Interviewer: How does an antibody grip a surface made mostly of loops, where acidic and basic side chains alternate with glycines and exposed backbone?

Designer: That is the problem posed by this site on a pentapeptide repeat-containing protein from Actinomycetes. Charged groups give up water when covered and need partners in return, while glycines offer little side chain to hold. Every structure and binding outcome here is a computational estimate, and none has been measured.

Interviewer: The target sequence is: MIDLPGATRKSFAGLDLRHATLDRRFFKLCDFRGADLRGASLRGVSFGGCDLREADLRDTDLSYATFGPVRTHDPSFGRTDVTGALWQGAVLRGVTAEDVVGWPHEAAM

The starting antibody Fv is: VH: QVQLVQSGAEVKKPGSSVKVSCKASGGSFGDSAFIWVRQAPGQGLEWMGRIYPRNGNTNYAQKFQGRVTITADKSTTTAYMELSSLRSEDTAVYYCARGNLGSDHLAFEDWGQGTLVTVSS VL: DIQMTQSPSTLSASVGDRVTITCRASQSIDDNLAWYQQKPGKAPKLLIYKASNLQSGVPSRFSGSGSGTEFTLTISSLQPDDFATYYCQQAYSYPKTFGQGTKLEIK

Modelled complex:
Amino acid sequence: MIDLPGATRKSFAGLDLRHATLDRRFFKLCDFRGADLRGASLRGVSFGGCDLREADLRDTDLSYATFGPVRTHDPSFGRTDVTGALWQGAVLRGVTAEDVVGWPHEAAM
Amino acid sequence: QVQLVQSGAEVKKPGSSVKVSCKASGGSFGDSAFIWVRQAPGQGLEWMGRIYPRNGNTNYAQKFQGRVTITADKSTTTAYMELSSLRSEDTAVYYCARGNLGSDHLAFEDWGQGTLVTVSS
Amino acid sequence: DIQMTQSPSTLSASVGDRVTITCRASQSIDDNLAWYQQKPGKAPKLLIYKASNLQSGVPSRFSGSGSGTEFTLTISSLQPDDFATYYCQQAYSYPKTFGQGTKLEIK
Repeated sequence: MIDLPGATRKSFAGLDLRHATLDRRFFKLCDFRGADLRGASLRGVSFGGCDLREADLRDTDLSYATFGPVRTHDPSFGRTDVTGALWQGAVLRGVTAEDVVGWPHEAAM
Repeated sequence: QVQLVQSGAEVKKPGSSVKVSCKASGGSFGDSAFIWVRQAPGQGLEWMGRIYPRNGNTNYAQKFQGRVTITADKSTTTAYMELSSLRSEDTAVYYCARGNLGSDHLAFEDWGQGTLVTVSS
Repeated sequence: DIQMTQSPSTLSASVGDRVTITCRASQSIDDNLAWYQQKPGKAPKLLIYKASNLQSGVPSRFSGSGSGTEFTLTISSLQPDDFATYYCQQAYSYPKTFGQGTKLEIK
């Protein structure tokens, strides 16, 4: 079982994080591009300005997770981007998504 | 300047399988996304599936789920597509293509030359 | 799946013409659209990514525009080398579907 602390400006791109436990962790400006998170526990996790493009979030528990921006000096950064992410089977109860690029239509209210 | 070289044309009988290779050179194999796309004679492009070699993660179009397997071998920098239970409708040119992970998915800027697979009795 | 519909299916034009090909998505894809050119017997070639960004090495007579559900590819002054089939592809969600293609023919 993988258990990661929160991080700032760290790359997890392309990593195998299946079934990881990341509950209530804070990730700020982290890179999760193409990461495999299938079956991970992400309850109450915070993704602030994270790059989640192409991440596999299938069968995750994202209950009460927050996806949102952070303020940066570079106006081209600071938004969480989930374009191309896979969501089938994800639990999205109570999720907050603010100013997120690529938010999937099936996850929208 | 990534180059993708595919295996040669194949003639197959219905019910058999085909495995097409796509050898990559000139780029980082582990930072790539590889897709497989087919084109039946006189028809358009059809997306089949994708692999990230770094973690082995795949996604397949529902139409091919259960018949297609896409794999990658980092030691030979080669991606593979295997299609089973072949039918005459699977006669097509099969392309591999490569893009950089997370590059706004620039779509796929590097393409193999294509592999004709003919399925006939 | 997100359906991509191109129009027209076939376009006849003369060298020097301005031509426009459209692509419509069945739901919003923001700006996540690519355009490809394919000549007979050849693999597709990327022209435009993220709706409006010209791929390196592509002539400036090609341009793309649009967001949401409607997108266009424009060739400002058609050249002999531009007679080909053009495909759009959405990159918003899996499966990353293609349009059915637009064949551009010499008039």

How do we refer to its parts?

Designer: HC is the heavy chain and LC the light, each numbered sequentially. Residues with neither label belong to the target. Each round is compared with the parent, the best design so far.

Interviewer: We begin with HC Y52F + LC Y92Q. What do those tyrosines touch?

Designer: HC Y52, in CDR-H2, rests against target G34 and E54 and hydrogen-bonds to E54. LC Y92, in CDR-L3, lies against G102 and makes a backbone-to-backbone hydrogen bond with G84. With both swaps, predicted affinity is higher, and this becomes the parent. HC F52 keeps the packing without the hydrogen bond, while LC Q92 keeps the backbone bond but leaves G102. The hydroxyl may be dispensable because LC Y94 and LC K96 already give E54 polar partners, though this round cannot separate the swaps.

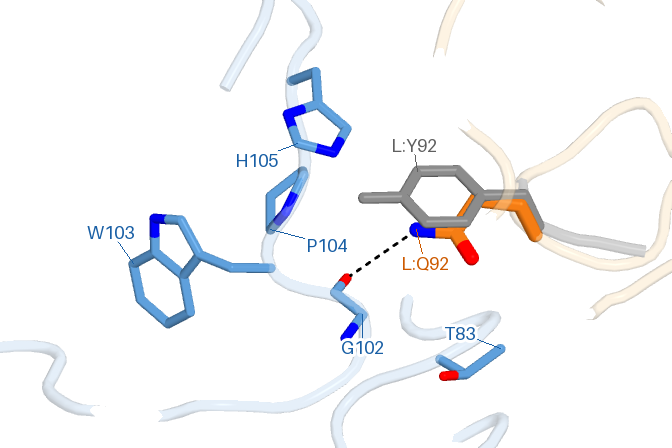
LC Y92Q near target T83, G102, W103 and H105, with the old side chain gray, the new one orange and target residues blue. Here and below, any dashes link polar atoms that lie close in one sampled model; the text follows the consensus of the predictions, so the two can differ.

Interviewer: What about HC G99A?

Designer: This CDR-H3 glycine has no lasting contact with the target. Predicted affinity is essentially unchanged, so the parent stays. The alanine makes no steady contact either, and its methyl group seems simply to be tolerated.

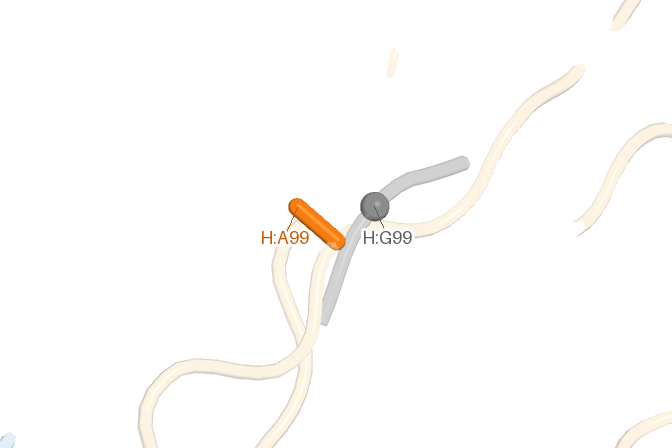
HC G99A, with no target residue close enough to draw.

Interviewer: And HC R54Y + HC H105S + LC Y94E?

Designer: HC R54 lies against target G14, and HC H105 only grazes R53. LC Y94 hydrogen-bonds to E54 and sits against both it and L86. The variant is a far poorer predicted binder, with no reliable placement on the target. Putting a glutamate beside E54 could replace a hydrogen bond with charge repulsion, but the other swaps may contribute.

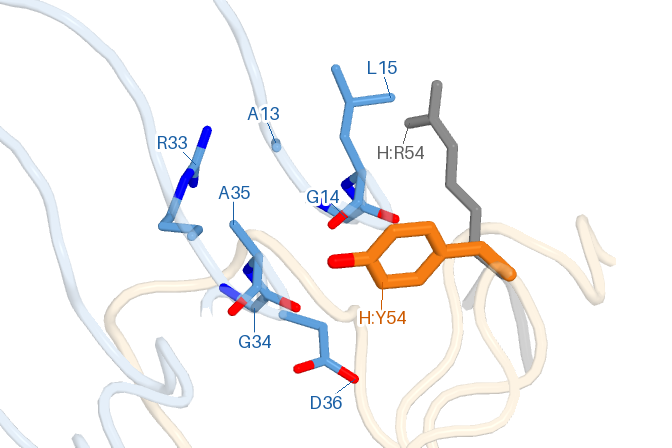
HC R54Y overlaid on the parent's pose, near target A13, G14, R33 and G34.

Interviewer: How does HC N57S + LC Q92Y fare?

Designer: HC N57 nestles against target D36 and D56 and hydrogen-bonds to both, while LC Q92 has only its backbone bond to G84. The pair is about level by the score and is not kept. The shorter serine bonds only to D56. The tyrosine regains G102 and adds a hydrogen bond to the backbone of W103, so a loss and a gain may be cancelling.

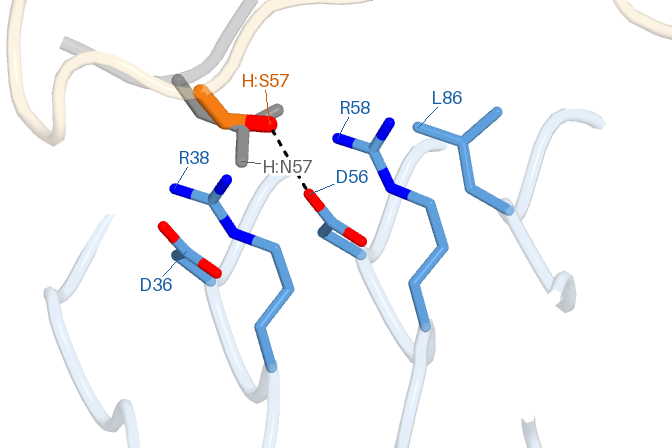
HC N57S near target D36, R38, D56 and R58.

Interviewer: Take HC F52R + HC L101I + LC N32S.

Designer: HC F52 and HC L101 both lean on target G34 and E54, and LC N32 brushes T83. Predicted affinity is much lower, and no trustworthy pose emerges. Arginine might seem a natural partner for E54, but trading a flat ring for a charge while reshaping the nearby leucine probably spoils the fit.

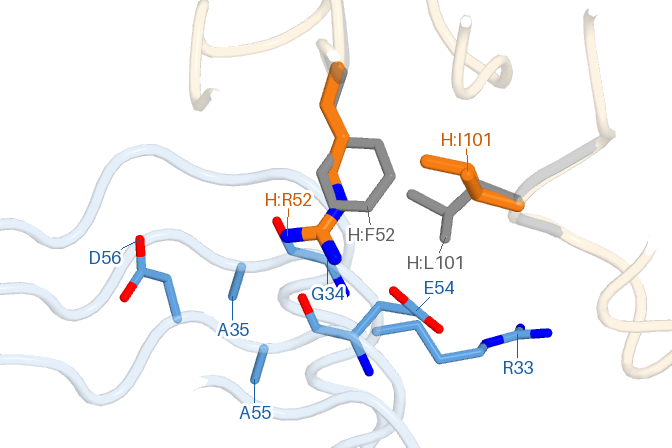
HC F52R + HC L101I overlaid on the parent's pose, near target R33, G34 and E54.

Interviewer: What happens with HC F52K + HC N55H?

Designer: HC F52 covers target G34 and E54, while HC N55 sits against G14 and hydrogen-bonds to the backbones of G14 and G34. This pair is far inferior by the score, and its docking is uncertain. Lysine lacks the ring's flat face, and histidine may be unable to reproduce the small amide's bonding geometry. Either could be responsible.

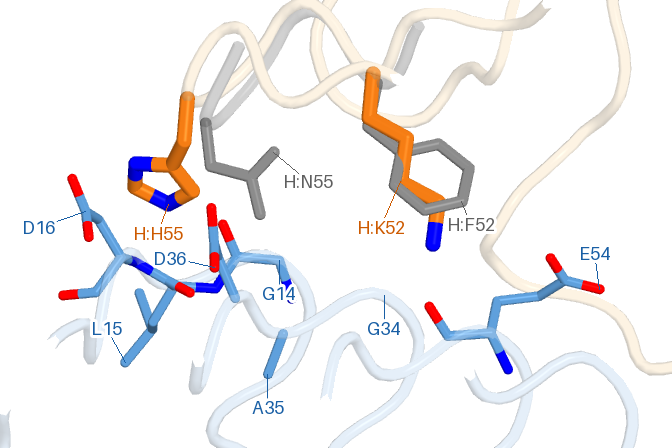
HC F52K + HC N55H overlaid on the parent's pose, near target G14, G34, D36 and E54.

Interviewer: In CDR-H3, what about HC G102Y + HC S103K + HC L106R?

Designer: HC G102 and HC S103 hydrogen-bond to target R33 through their backbones, and HC L106 touches E54. The result is a much poorer predicted binder without a dependable pose. Extra bulk could distort the loop, and the lysine brings positive charge toward R33, though no single cause is isolated.

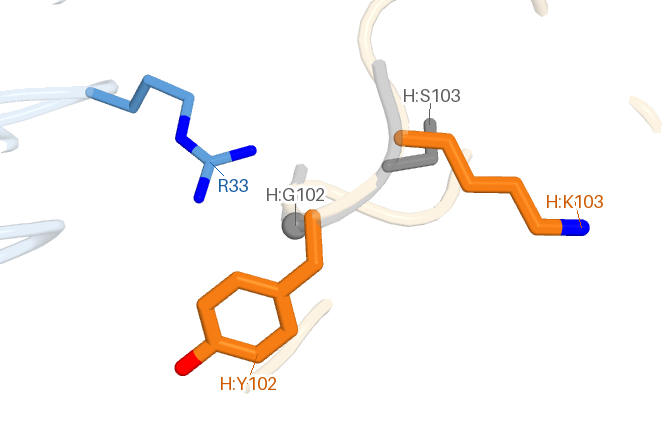
HC G102Y + HC S103K overlaid on the parent's pose, near target R33.

Interviewer: Consider HC F52Y + LC Q92L + LC K96R.

Designer: In the parent, HC F52 meets target G34 and E54, LC Q92 bonds to the G84 backbone, and LC K96 forms a salt bridge with E54. Predicted affinity is lower, so the parent stands. Yet the tyrosine restores its hydrogen bond to E54, the leucine reaches G102, the arginine keeps the salt bridge, and HC R50 adds another. These contacts do not explain the decline, although polar groups may be overcrowding E54.

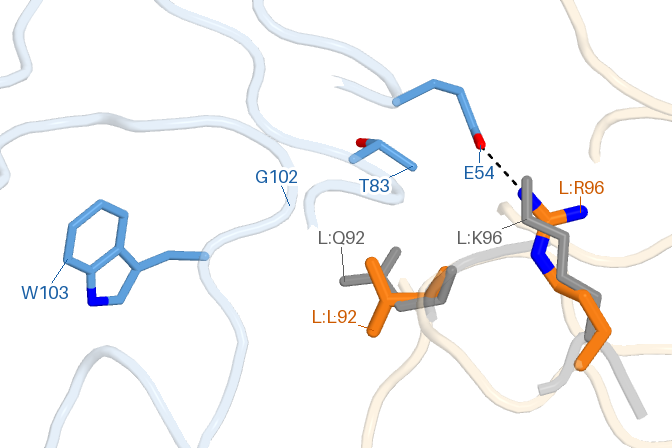
LC Q92L + LC K96R near target E54, T83, G102 and W103.

Interviewer: And HC N57Y + HC T58V?

Designer: HC N57 bridges target D36 and D56, and the backbone of HC T58 hydrogen-bonds to R58. By the score the variant is far inferior, with no credible binding position. Valine could in principle keep a backbone bond, so I suspect the large ring fits badly between the aspartates.

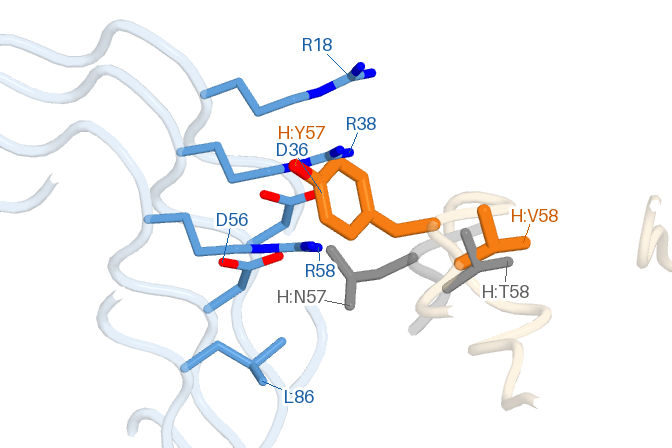
HC N57Y + HC T58V overlaid on the parent's pose, near target D36, D56 and R58.

Interviewer: What comes of HC F52Y + HC N57S + LC Q92L?

Designer: These replace the ring over target G34 and E54, the amide between D36 and D56, and the glutamine beside G84. Predicted affinity is far lower, and the complex cannot be modelled with confidence. Each swap has appeared in a variant that kept its pose, so small costs may be compounding here.

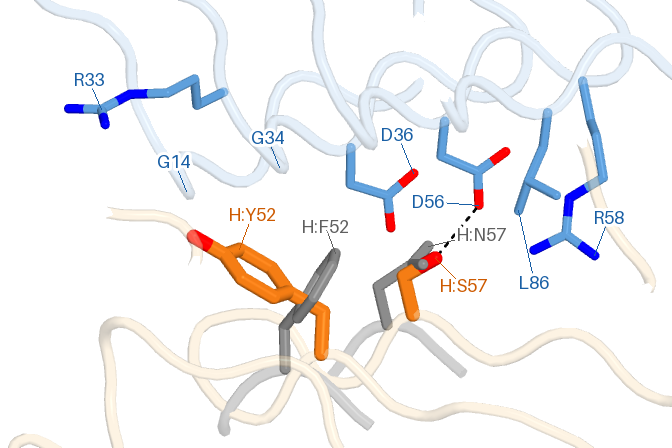
HC F52Y + HC N57S near target G34, D36, D56 and R58.

Interviewer: How about HC F52L + HC N59R + LC N32P?

Designer: HC F52 lies over target G34 and E54, HC N59 rests on L86, and LC N32 just skims T83. This is a far poorer predicted binder, lacking a convincing pose. Leucine loses the flat ring, arginine puts charge by a hydrophobic residue, and proline may bend CDR-L1. Any of them could matter.

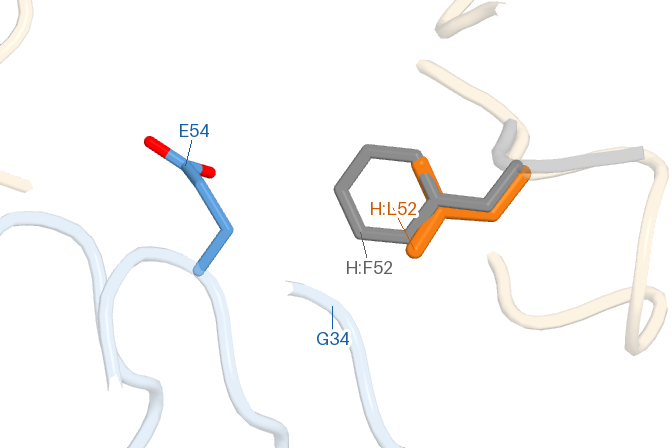
HC F52L overlaid on the parent's pose, near target G34 and E54.

Interviewer: What does HC N57I do alone?

Designer: It removes the amide bonded to target D36 and D56. Predicted affinity is much lower, and no reliable pose remains. Here one swap is responsible. Isoleucine probably covers the carboxylates without offering a hydrogen bond, whereas the compact, polar serine could still serve one of them.

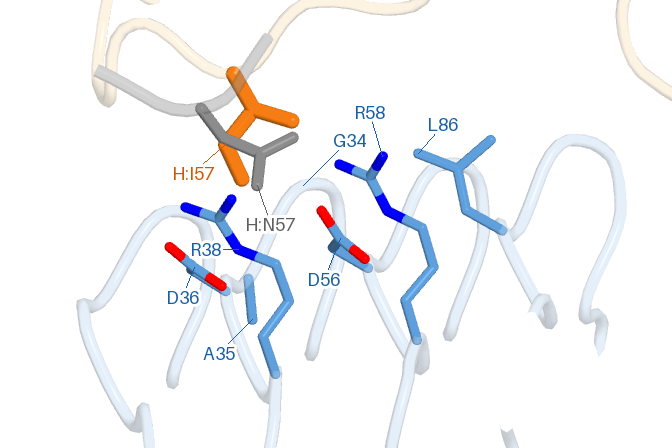
HC N57I near target D36, R38, D56 and R58.

Interviewer: And LC Q92Y alone?

Designer: The glutamine holds target G84 only through its backbone. The variant is superior by the score and becomes the parent. Tyrosine keeps that bond, lies against G102 and H105, and hydrogen-bonds to the W103 backbone, while LC Q27 also meets H105. A long ring with a polar tip seems to suit this patch.

The new parent differs from the start only by HC Y52F, so that swap earns the credit for the opening gain. The result also suggests that HC N57S offset the tyrosine's benefit when they were paired.

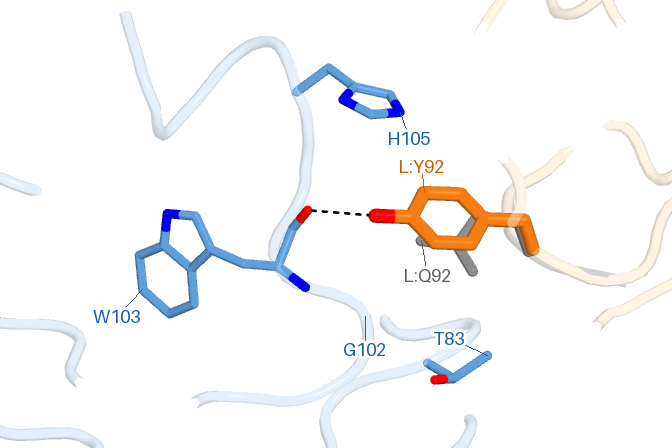
LC Q92Y near target T83, G102, W103 and H105.

Interviewer: What about HC G30L + HC R54K + LC D30N?

Designer: HC G30, in CDR-H1, makes no steady contact, HC R54 rests on target G14, and LC D30 grazes G102. Together the swaps give a better predicted binder, and all are carried forward. The lysine stays against G14 and hydrogen-bonds to the A13 backbone. The asparagine only brushes V101 and G102, and the leucine has no lasting contact. The lysine's bond is a plausible contributor, but the starting arginine made one too, so the cause remains open.

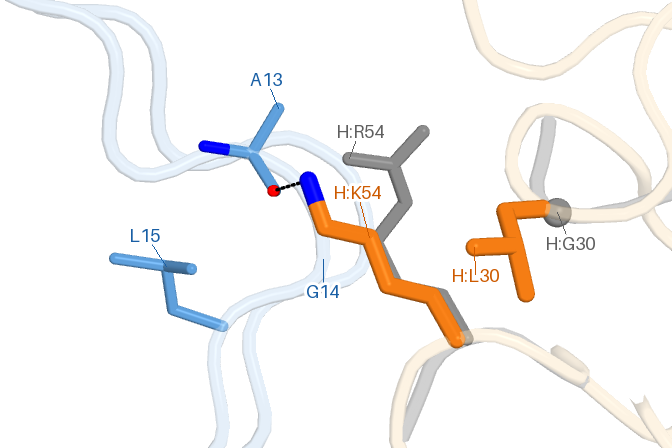
HC G30L + HC R54K, with target A13, G14 and L15.

Interviewer: Where does HC T58E + HC L106R lead?

Designer: HC T58 has its backbone bond to target R58, and HC L106 sits against E54. The variant is far inferior by the score and is dropped. It adopts a different pose, where the glutamate has no steady partner and the arginine bonds to the W103 backbone and touches H105 and A108. Placing opposite charges near R58 and E54 yields neither salt bridge, perhaps because the original arrangement cannot accommodate them.

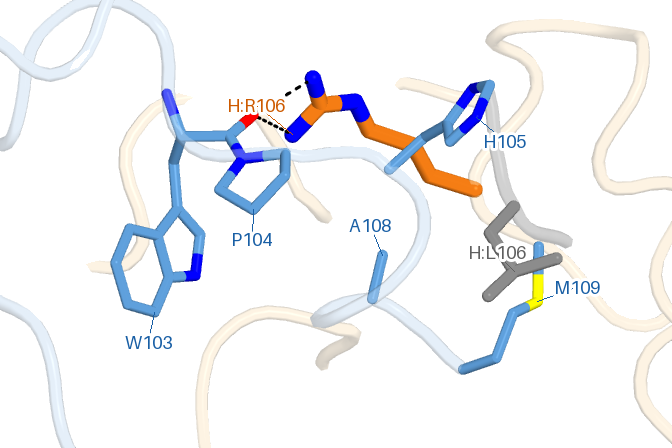
HC L106R near target W103, H105 and A108, with the parent laid onto the variant's pose.

Interviewer: And HC F52D + LC S28D?

Designer: HC F52 covers target G34 and E54, and the backbone of LC S28 hydrogen-bonds to H105. Predicted affinity is far lower, with the placement unresolved. Losing the ring and setting a carboxylate beside E54 is the likelier cause, though the LC swap is not tested separately.

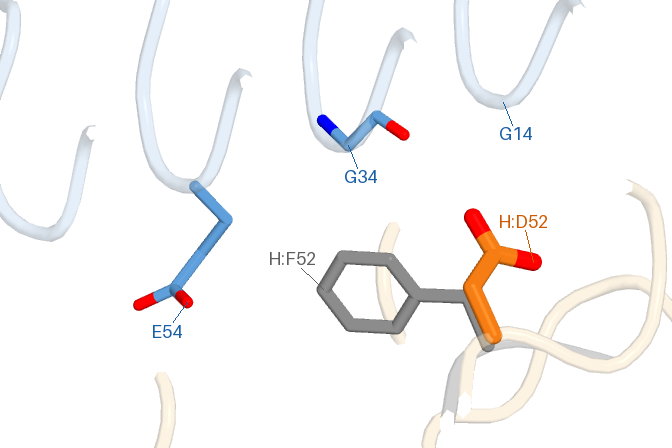
HC F52D overlaid on the parent's pose, near target G14, G34 and E54.

Interviewer: What of HC L101K + HC G102Y?

Designer: Both original residues bond to target R33 through their backbones, and the leucine also touches E54. The pair makes a much poorer predicted binder with no dependable pose. The lysine may be repelled by R33, or the loop may need its glycine. Both variants containing HC G102Y lose their pose, but each carries other changes.

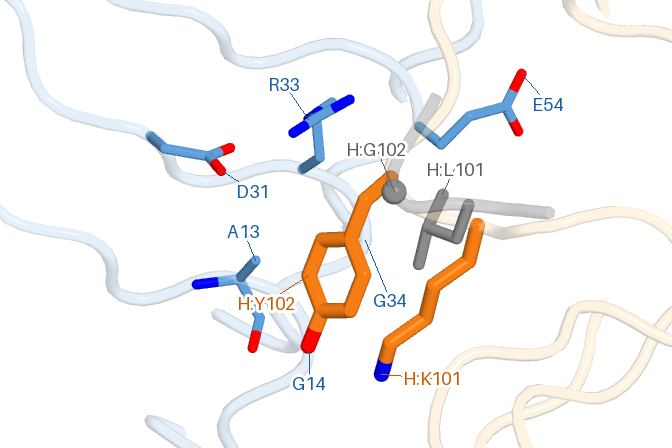
HC L101K + HC G102Y overlaid on the parent's pose, near target D31, R33, G34 and E54.

Interviewer: And HC S103G?

Designer: The serine's backbone hydrogen-bonds to target R33. Predicted affinity is about the same, and the parent stays. Glycine makes the same bond, which suggests the serine side chain contributes little.

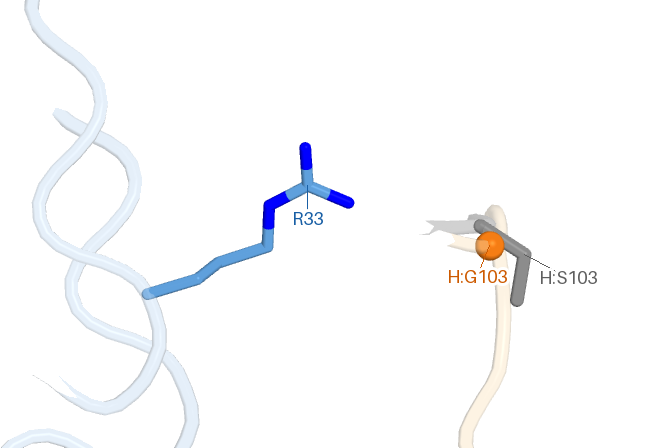
HC S103G near target R33.

Interviewer: Which design comes out best overall?

Designer: The one carrying HC G30L + HC Y52F + HC R54K + LC D30N. It is a far better predicted binder than the start, with a confidently modelled interface.

Its sequence is: VH: QVQLVQSGAEVKKPGSSVKVSCKASGGSFLDSAFIWVRQAPGQGLEWMGRIFPKNGNTNYAQKFQGRVTITADKSTTTAYMELSSLRSEDTAVYYCARGNLGSDHLAFEDWGQGTLVTVSS VL: DIQMTQSPSTLSASVGDRVTITCRASQSINDNLAWYQQKPGKAPKLLIYKASNLQSGVPSRFSGSGSGTEFTLTISSLQPDDFATYYCQQAYSYPKTFGQGTKLEIK

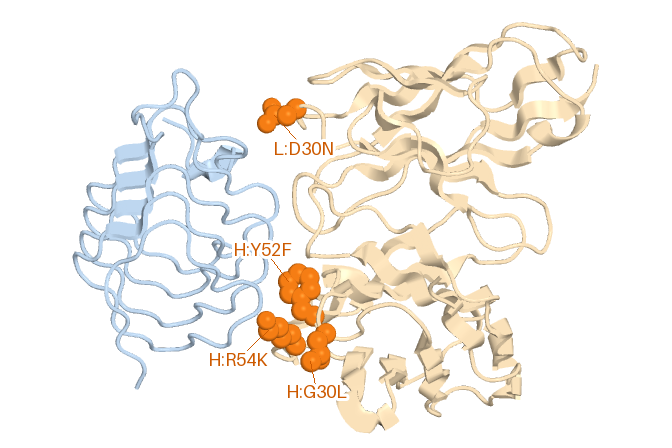
The whole final complex, with the target pale blue, the binder pale orange and side chains that differ from the start as orange spheres.

Interviewer: So what does this target want from a binder?

Designer: The predictions favor a nonpolar ring at HC 52, over target G34 and E54, with LC Y94 and LC K96 supplying the glutamate's polar partners and HC L101 and HC L106 alongside. They favor a compact hydrogen-bond donor at HC 57, preferably asparagine, for D36 and D56, and tyrosine at LC 92 to reach G102, W103 and H105. HC K54 and HC N55 bond to exposed target backbone in the best design, while CDR-H3 holds R33 through its own backbone, with small residues at HC 102 and HC 103.

They disfavor a hydrophobic side chain between the aspartates. More tentatively, since those swaps come in groups, they disfavor losing the ring at HC 52, putting acids beside E54, and adding bulk or positive charge near R33. Throughout, the modelled fit appears to matter more than simply adding opposite charges or extra hydrogen bonds.